Q: What is the starting design, and how does it sit?

A: It is a nanobody against a DUF4468 domain-containing protein from Allomuricauda.

Target: MKTWLTYTICVGFMGMINAQASNSVIEEKLPYYPNEINFTTEILGLGEDFVLDHWQQYILEHGGKSEILGYEKGDLQMVSKDVMLPPLDNETVTLNTLLFPNTSETGVNLSINVQKKDGTYLSNQGQDKVAAKKLEAWLLDFNRGLTSLEKQEVFNYVEQKAE

Starting nanobody: QVQLQESGGGLVQPGGSLRLSCAASGSDFGKKLMGWYRQDPGKGRELVALITARGNALYAGSVKGRFTISRDNAKNTVYLEMSSLKPEDTAVYYCNAVGMDSSRRNEHFWGQGTQVTVSS

Here is the predicted structure of the unmutated complex.
Amino acid sequence: MKTWLTYTICVGFMGMINAQASNSVIEEKLPYYPNEINFTTEILGLGEDFVLDHWQQYILEHGGKSEILGYEKGDLQMVSKDVMLPPLDNETVTLNTLLFPNTSETGVNLSINVQKKDGTYLSNQGQDKVAAKKLEAWLLDFNRGLTSLEKQEVFNYVEQKAE
Amino acid sequence: QVQLQESGGGLVQPGGSLRLSCAASGSDFGKKLMGWYRQDPGKGRELVALITARGNALYAGSVKGRFTISRDNAKNTVYLEMSSLKPEDTAVYYCNAVGMDSSRRNEHFWGQGTQVTVSS
């Protein structure tokens, strides 16, 4: 079976999904960061351009300065320095971001890990448990904000066409 | 189906400047994530810059402050303004377009590349 045939079928189904917020954040290790916990939220019905654009602006609003590290096989890697992270009482951190398609190809995954000022990474265990839960809530707030913004843009477009 | 054509490469002295252009034809240019990559012989492609449909740019650290990516959605064209060029900027530069209308991955479209050579 050629990859192209499977890809084409999946493309057909992707056009039927509306944007919606995910209800959860997954704590996982990824091949790009095998020793660190990544916090991953699934953003449904939105493309990489839209998510990247708004995530970059969100980071900038928190003081972050971002650079791309790579974009291979649909997996975008970005580092953002000097981010004042609200879940850590606005402590300045380095965020590593990985943006990649979700398994169902109905959306994208936004996945982050946090390098603290002392060089250690925020984990989901021990003394970091509370901060990790705050980070998850913060990430879900972003996801919900994107869904709300997308709905407003569709509404504005329909109003313009009706004129 | 997007077709991309780069132009503007050439030979330039260290410290010089070049402007690369990428003309796109085909589908929804105004909704695509656009980018420039470069490649040394025998190596993988290195991401240089990305620009979102709304015009927000991201750069690799090695070119930040020296290169500027921009787009003109009316002309379906993406530009890379390169200044303060160094010998290590020597490469084939490729234009790239990503995605379609939604959250689809892995629809990368590539131009044929344009050579940039920085040498005395």
């Amino acid at each position: 079976m050629k990859t192209w045939l499977t890809y084409t079928i999946c493309v057909g189904f992707m056009g039927m999904i509306n944007a919606q917020a995910s209800n959860s954040v997954i704590e996982e290790k990824l091949p790009y960061y095998p020793n660190e916990i990544n916090f991953t939220t699934e953003i449904l019905g939105l493309g990489e351009d839209f998510v990247l654009d708004h995530w970059q602006q969100y980071i900038l609003e928190h003081g972050g300065k971002s650079e791309i590290l790579g974009y291979e096989k649909g997996d975008l890697q970005m580092v953002s320095k000097d981010v004042m992270l609200p879940p850590l009482d606005n402590e300045t951190v380095t965020l590593n971001t990985l943006l990649f398609p979700n398994t169902s190809e109905t959306g994208v995954n936004l996945s982050i890990n946090v390098q603290k000022k002392d060089g250690t990474y925020l984990s989901n265990q021990g003394q970091d448990k509370v901060a990790a839960k705050k980070l998850e809530a913060w990430l879900l707030d972003f996801n919900r904000g994107l869904t709300s913004l997308e709905k407003q843009e569709v509404f504005n477009y329909v109003e313009q066409k009706a004129e | 189906q997007v077709q991309l054509q780069e132009s503007g490469g050439g030979l330039v002295q260290p410290g010089g400047s070049l402007r690369l252009s990428c003309a796109a034809s085909g589908s929804d240019f105004g909704k695509k994530l656009m980018g420039w990559y470069r490649q040394d012989p025998g190596k993988g492609r290195e991401l240089v810059a990305l620009i979102t449909a709304r015009g927000n740019a991201l750069y690799a650290g090695s070119v930040k402050g020296r290169f500027t990516i921009s787009r003109d959605n009316a002309k379906n064209t993406v530009y890379l303004e390169m200044s303060s060029l160094k010998p290590e900027d020597t490469a084939v530069y490729y234009c790239n377009a990503v995605g379609m209308d939604s959250s689809r991955r892995n629809e990368h479209f590539w131009g044929q590349g344009t050579q940039v050579t920085v040498s005395s």

Numbering is sequential along each chain, not by an antibody scheme. All structures and binding effects here are computed, and only experiments could confirm them.

The binder's CDR2 lies against a target helix bearing Asp49, Asp53 and Gln56, while its Tyr59 pairs backbones with target Ile68 on a strand. Binder Leu33, Leu50 and Val98 gather around target Tyr71.

Q: What does R54G+A57L do?

A: Predicted binding is far weaker, with no reliable pose. Glycine removes binder Arg54's salt bridge to target Asp53, and leucine adds bulk where the binder's backbone hydrogen-bonds to target Gln56. Either could be responsible.

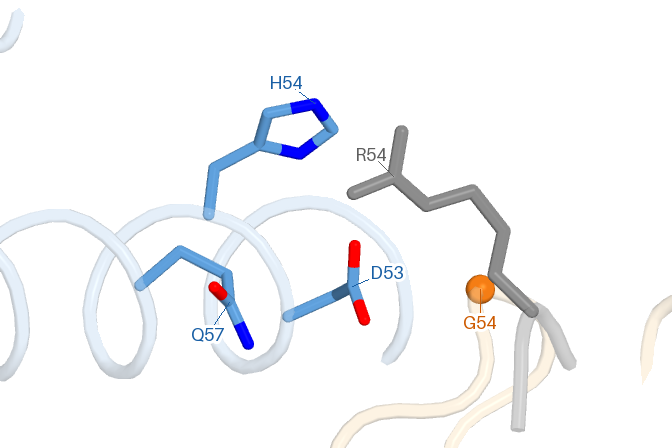
R54G overlaid on the earlier pose near target Asp53, His54 and Gln57, with the old side chain gray, the new orange and target residues blue. Throughout, dashed lines are the polar contacts of just the one model drawn; the text follows the consensus of the predictions, so the two can differ.

Q: And L33T+N106T?

A: It scores far below the starting design, and its placement is uncertain. Binder Asn106 only grazes target Gly74, whereas Leu33 packs against target Asp49, Leu52 and Tyr71. Shortening that leucine is the likelier cost, though this is not isolated.

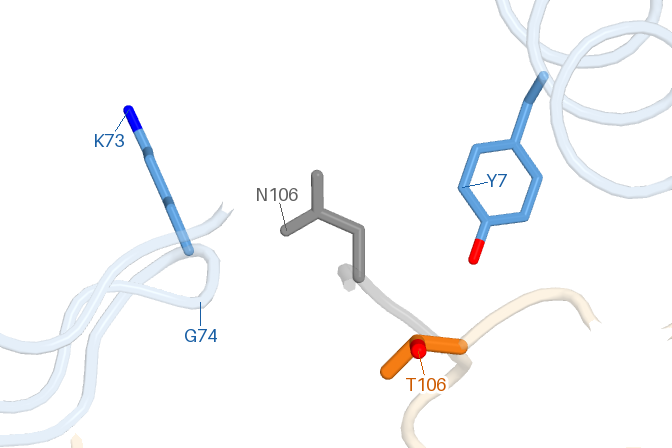
N106T overlaid near target Tyr7, Lys73 and Gly74.

Q: What about N106R?

A: Predicted affinity is higher, making this the incumbent. Where asparagine hardly reaches the target, arginine forms a salt bridge with target Glu48, hydrogen-bonds to the Gly74 backbone and rests against Pro101. Length and positive charge appear to suit this acidic neighborhood.

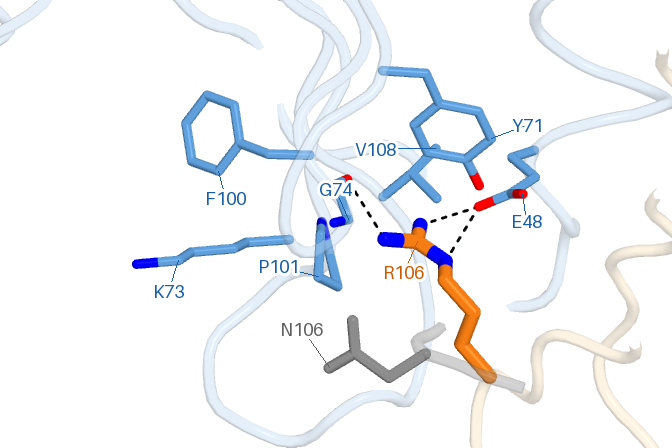
N106R with target Glu48, Gly74 and Pro101.

Q: How does L58T fare?

A: Predicted binding is much weaker than the incumbent's, and no dependable pose emerges. In CDR2, binder Leu58 nestles among target Leu52, Gln56, Ser66, Ile68 and Met78. Shorter, more polar threonine probably underfills this largely hydrophobic pocket.

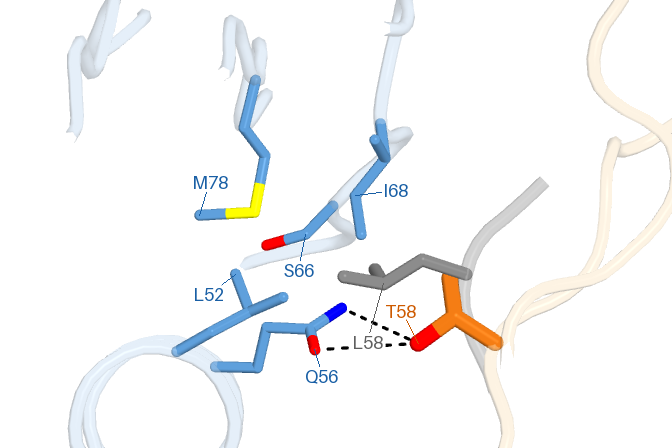
L58T with target Leu52, Ile68 and Met78.

Q: What happens with L33K+L50G+V98L?

A: The variant scores far below the incumbent and cannot be placed confidently. All three original side chains touch target Tyr71, with binder Leu50 also covering target Ile68. Introducing a charge and stripping away a side chain plausibly disrupts this cluster, but the mutations cannot be judged separately.

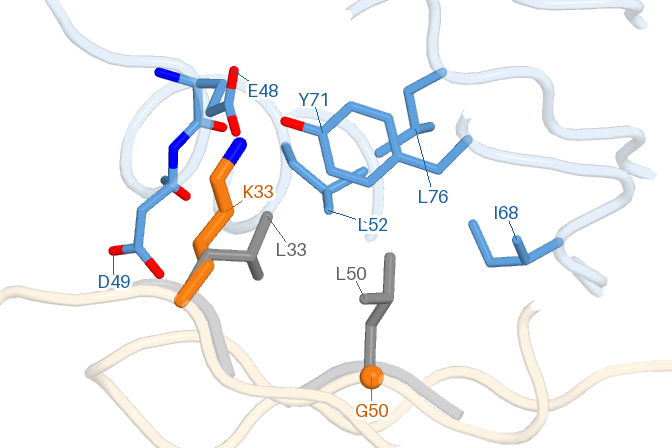
L33K and L50G overlaid near target Leu52, Ile68 and Tyr71.

Q: And A53T+R106M?

A: Predicted affinity is far lower, with the pose unresolved. Methionine cannot make binder Arg106's salt bridge or side-chain hydrogen bond. Branched threonine might also crowd the spot where binder Ala53's backbone bonds to target Asp49.

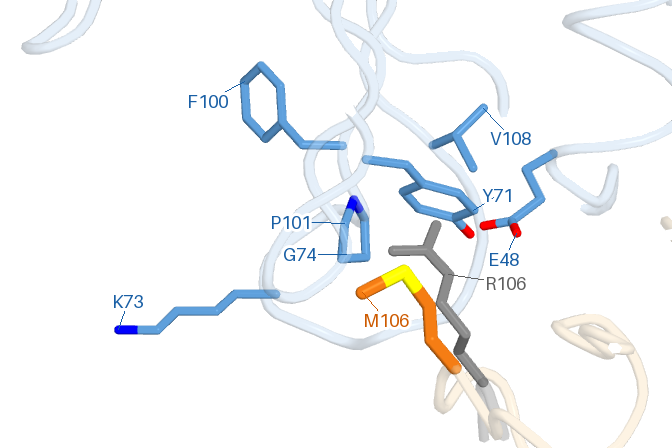
R106M overlaid near target Glu48, Gly74 and Pro101.

Q: What does L58F do?

A: It scores far below the incumbent. Phenylalanine still touches target Leu52, Gln56 and Ile68 but loses Ser66 and Met78, and binder Ala57 loses its backbone hydrogen bond to target Gln56. Together with the threonine result, this suggests the pocket needs shape as well as hydrophobicity.

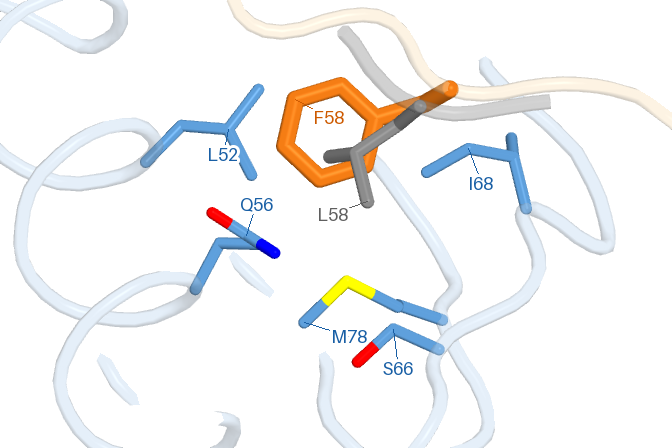
L58F with target Leu52, Gln56, Ile68 and Met78.

Q: What about N56Y+M100H+R105Y?

A: Predicted binding is much weaker, without a trustworthy pose. Binder Met100 and Arg105 only brush the target, while Asn56 hydrogen-bonds to target Asp53 and packs against Gln57. A bulky ring replacing that small amide is a plausible, unproven cause.

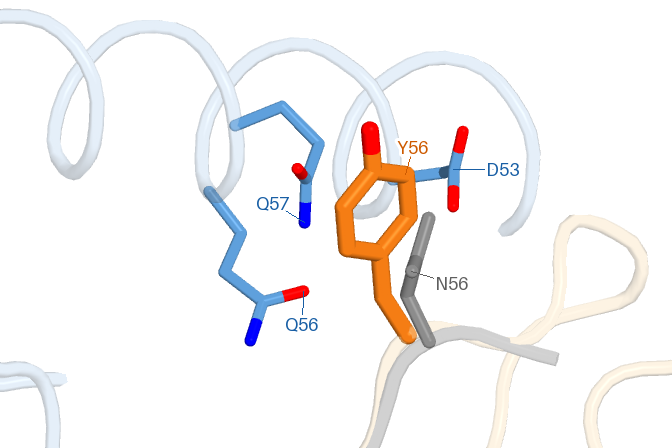
N56Y overlaid near target Asp53, Gln56 and Gln57.

Q: And A53H+N56K?

A: Predicted affinity falls far below the incumbent's, and the pose is uncertain. Both mutations enlarge CDR2 residues that hydrogen-bond to the helix, at target Asp49 and Asp53. Crowding may outweigh any attraction between lysine and those acids.

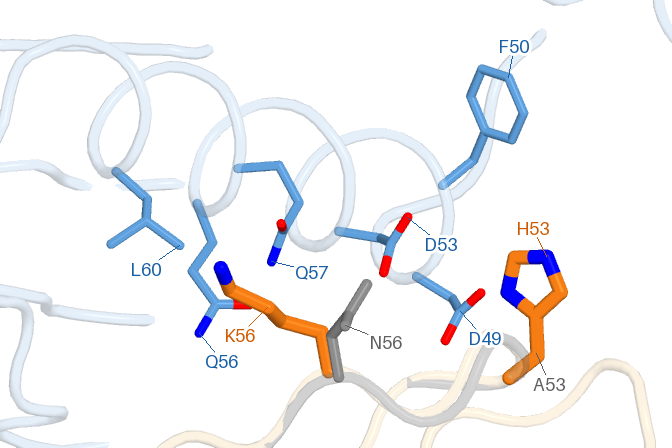
N56K and A53H overlaid near target Asp49, Asp53 and Gln57.

Q: How does L33K+T52N+R104Y fare?

A: It scores far lower, with no convincing placement. Lysine again replaces binder Leu33 beside target Tyr71, and asparagine may not reproduce binder Thr52's packing and hydrogen bond with target Asp53. Binder Arg104 has little contact to lose.

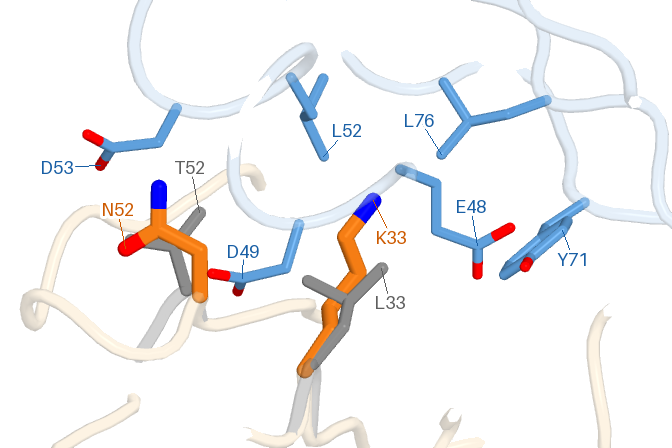
L33K and T52N overlaid near target Leu52, Asp53 and Tyr71.

Q: What happens with R104G+R106V?

A: Predicted binding is far weaker, and no clear pose results. Binder Arg104 merely skims target Glu105, but valine gives up Arg106's reach and its salt bridge to target Glu48, which seems the greater loss.

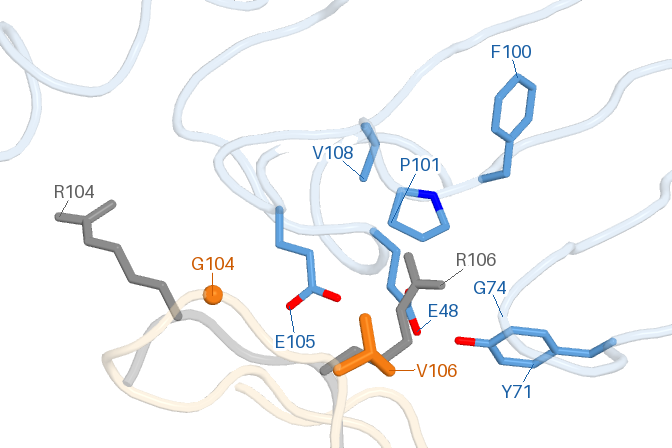
R106V and R104G overlaid near target Glu48, Gly74 and Glu105.

Q: And A53S+V98L?

A: Predicted binding is stronger, and both mutations join N106R in the incumbent. Serine keeps the backbone hydrogen bond to target Asp49 and adds another through its small hydroxyl. Binder residue 98, in CDR3, trades contact with target Tyr71 for Glu48, while binder Leu50 and Thr52 gain packing on target Leu76 and Leu52, respectively. Neither mutation can take sole credit.

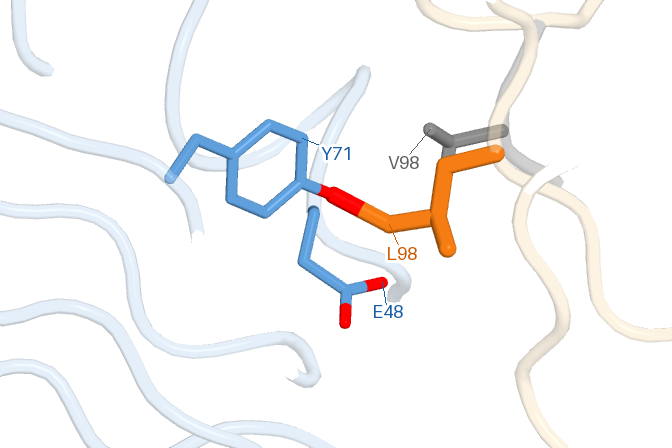
V98L with target Glu48 and Tyr71.

Q: What about G30S+S103D?

A: Predicted affinity is about the same, so the incumbent stays. Neither binder position, in CDR1 and CDR3 respectively, touches the target consistently before or after.

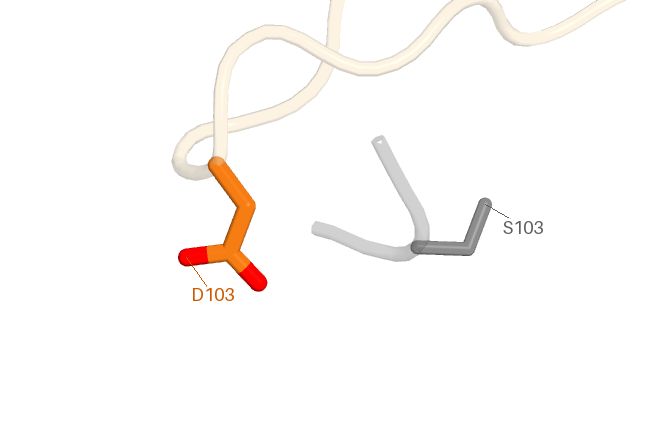
S103D, with the old binder overlaid on the new pose and no target residue close enough to draw.

Q: What does T52I+L58G+Y59F do?

A: It scores below the incumbent. Isoleucine loses the hydrogen bond to target Asp53, glycine vacates the Leu58 pocket, and binder residue 59 no longer pairs backbones with target Ile68. New contacts, including a salt bridge from binder Lys64 to target Glu67, apparently do not compensate. The contacts leave unclear why the drop is milder than with L58T or L58F.

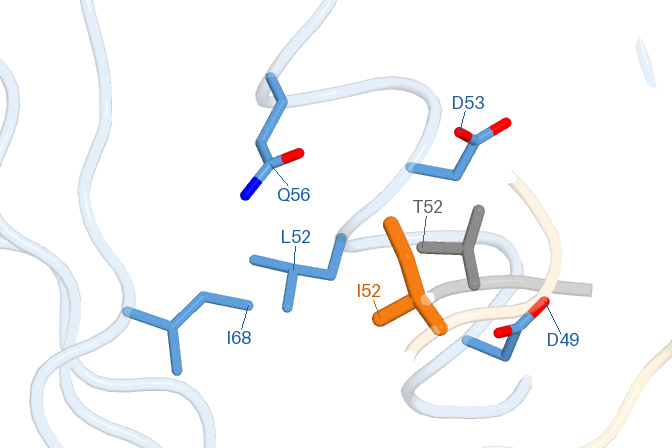
T52I with target Asp49, Leu52 and Asp53.

Q: And G30S alone?

A: Predicted binding is essentially unchanged, and the incumbent remains. Like glycine, serine makes no lasting target contact here.

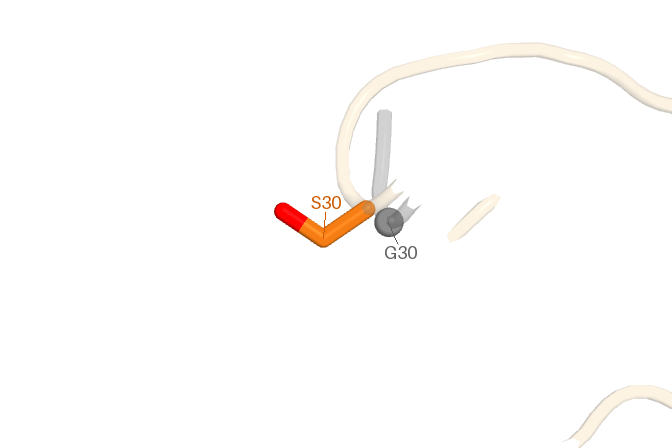
G30S, with no target residue close enough to draw.

Q: How does S102E+S103D+R104G fare?

A: It scores above the incumbent and replaces it. None of the new CDR3 residues touches the target steadily, and Arg104's faint contact with target Glu105 disappears. Elsewhere, binder Leu98 and Arg106 gain packing on target Lys73, and His108 hydrogen-bonds to the target's Tyr71 backbone, although Arg106 stops packing on target Glu48. The loop may settle differently, but no single mutation explains the gain.

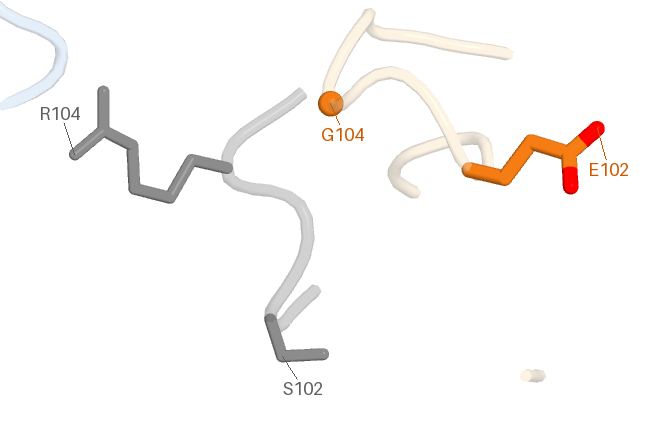
R104G and S102E, with the old binder overlaid on the new pose and no target residue close enough to draw.

Q: Which design is best overall?

A: The one carrying A53S+V98L+S102E+S103D+R104G+N106R. Its modelled interface is confident, and its predicted binding is far stronger than at the start.

Final nanobody: QVQLQESGGGLVQPGGSLRLSCAASGSDFGKKLMGWYRQDPGKGRELVALITSRGNALYAGSVKGRFTISRDNAKNTVYLEMSSLKPEDTAVYYCNALGMDEDGRREHFWGQGTQVTVSS

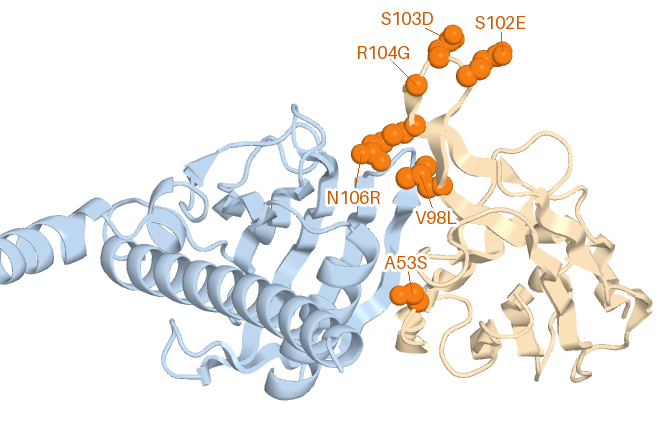
The final complex, with the target pale blue, the binder pale orange and the mutated side chains as orange spheres.

Q: What does this target want from a binder?

A: Against the target's acidic helix, the predictions favor compact hydrogen-bonding residues at binder Thr52, Ser53 and Asn56, with Arg54 pairing with target Asp53. They favor leucine at binder 58 for the pocket between helix and strand, leucines at 33, 50 and 98 around target Tyr71, and intact backbone pairing with target Ile68. Binder 106 does best with long, positive arginine, whose final salt bridge is to target Glu105, while positions 30 and 103 seem tolerant.

The predictions disfavor resizing Leu58 or replacing Arg106. More tentatively, since these mutations come in groups, they argue against bulk at binder 53, 56 or 57 and against polar or missing side chains around target Tyr71.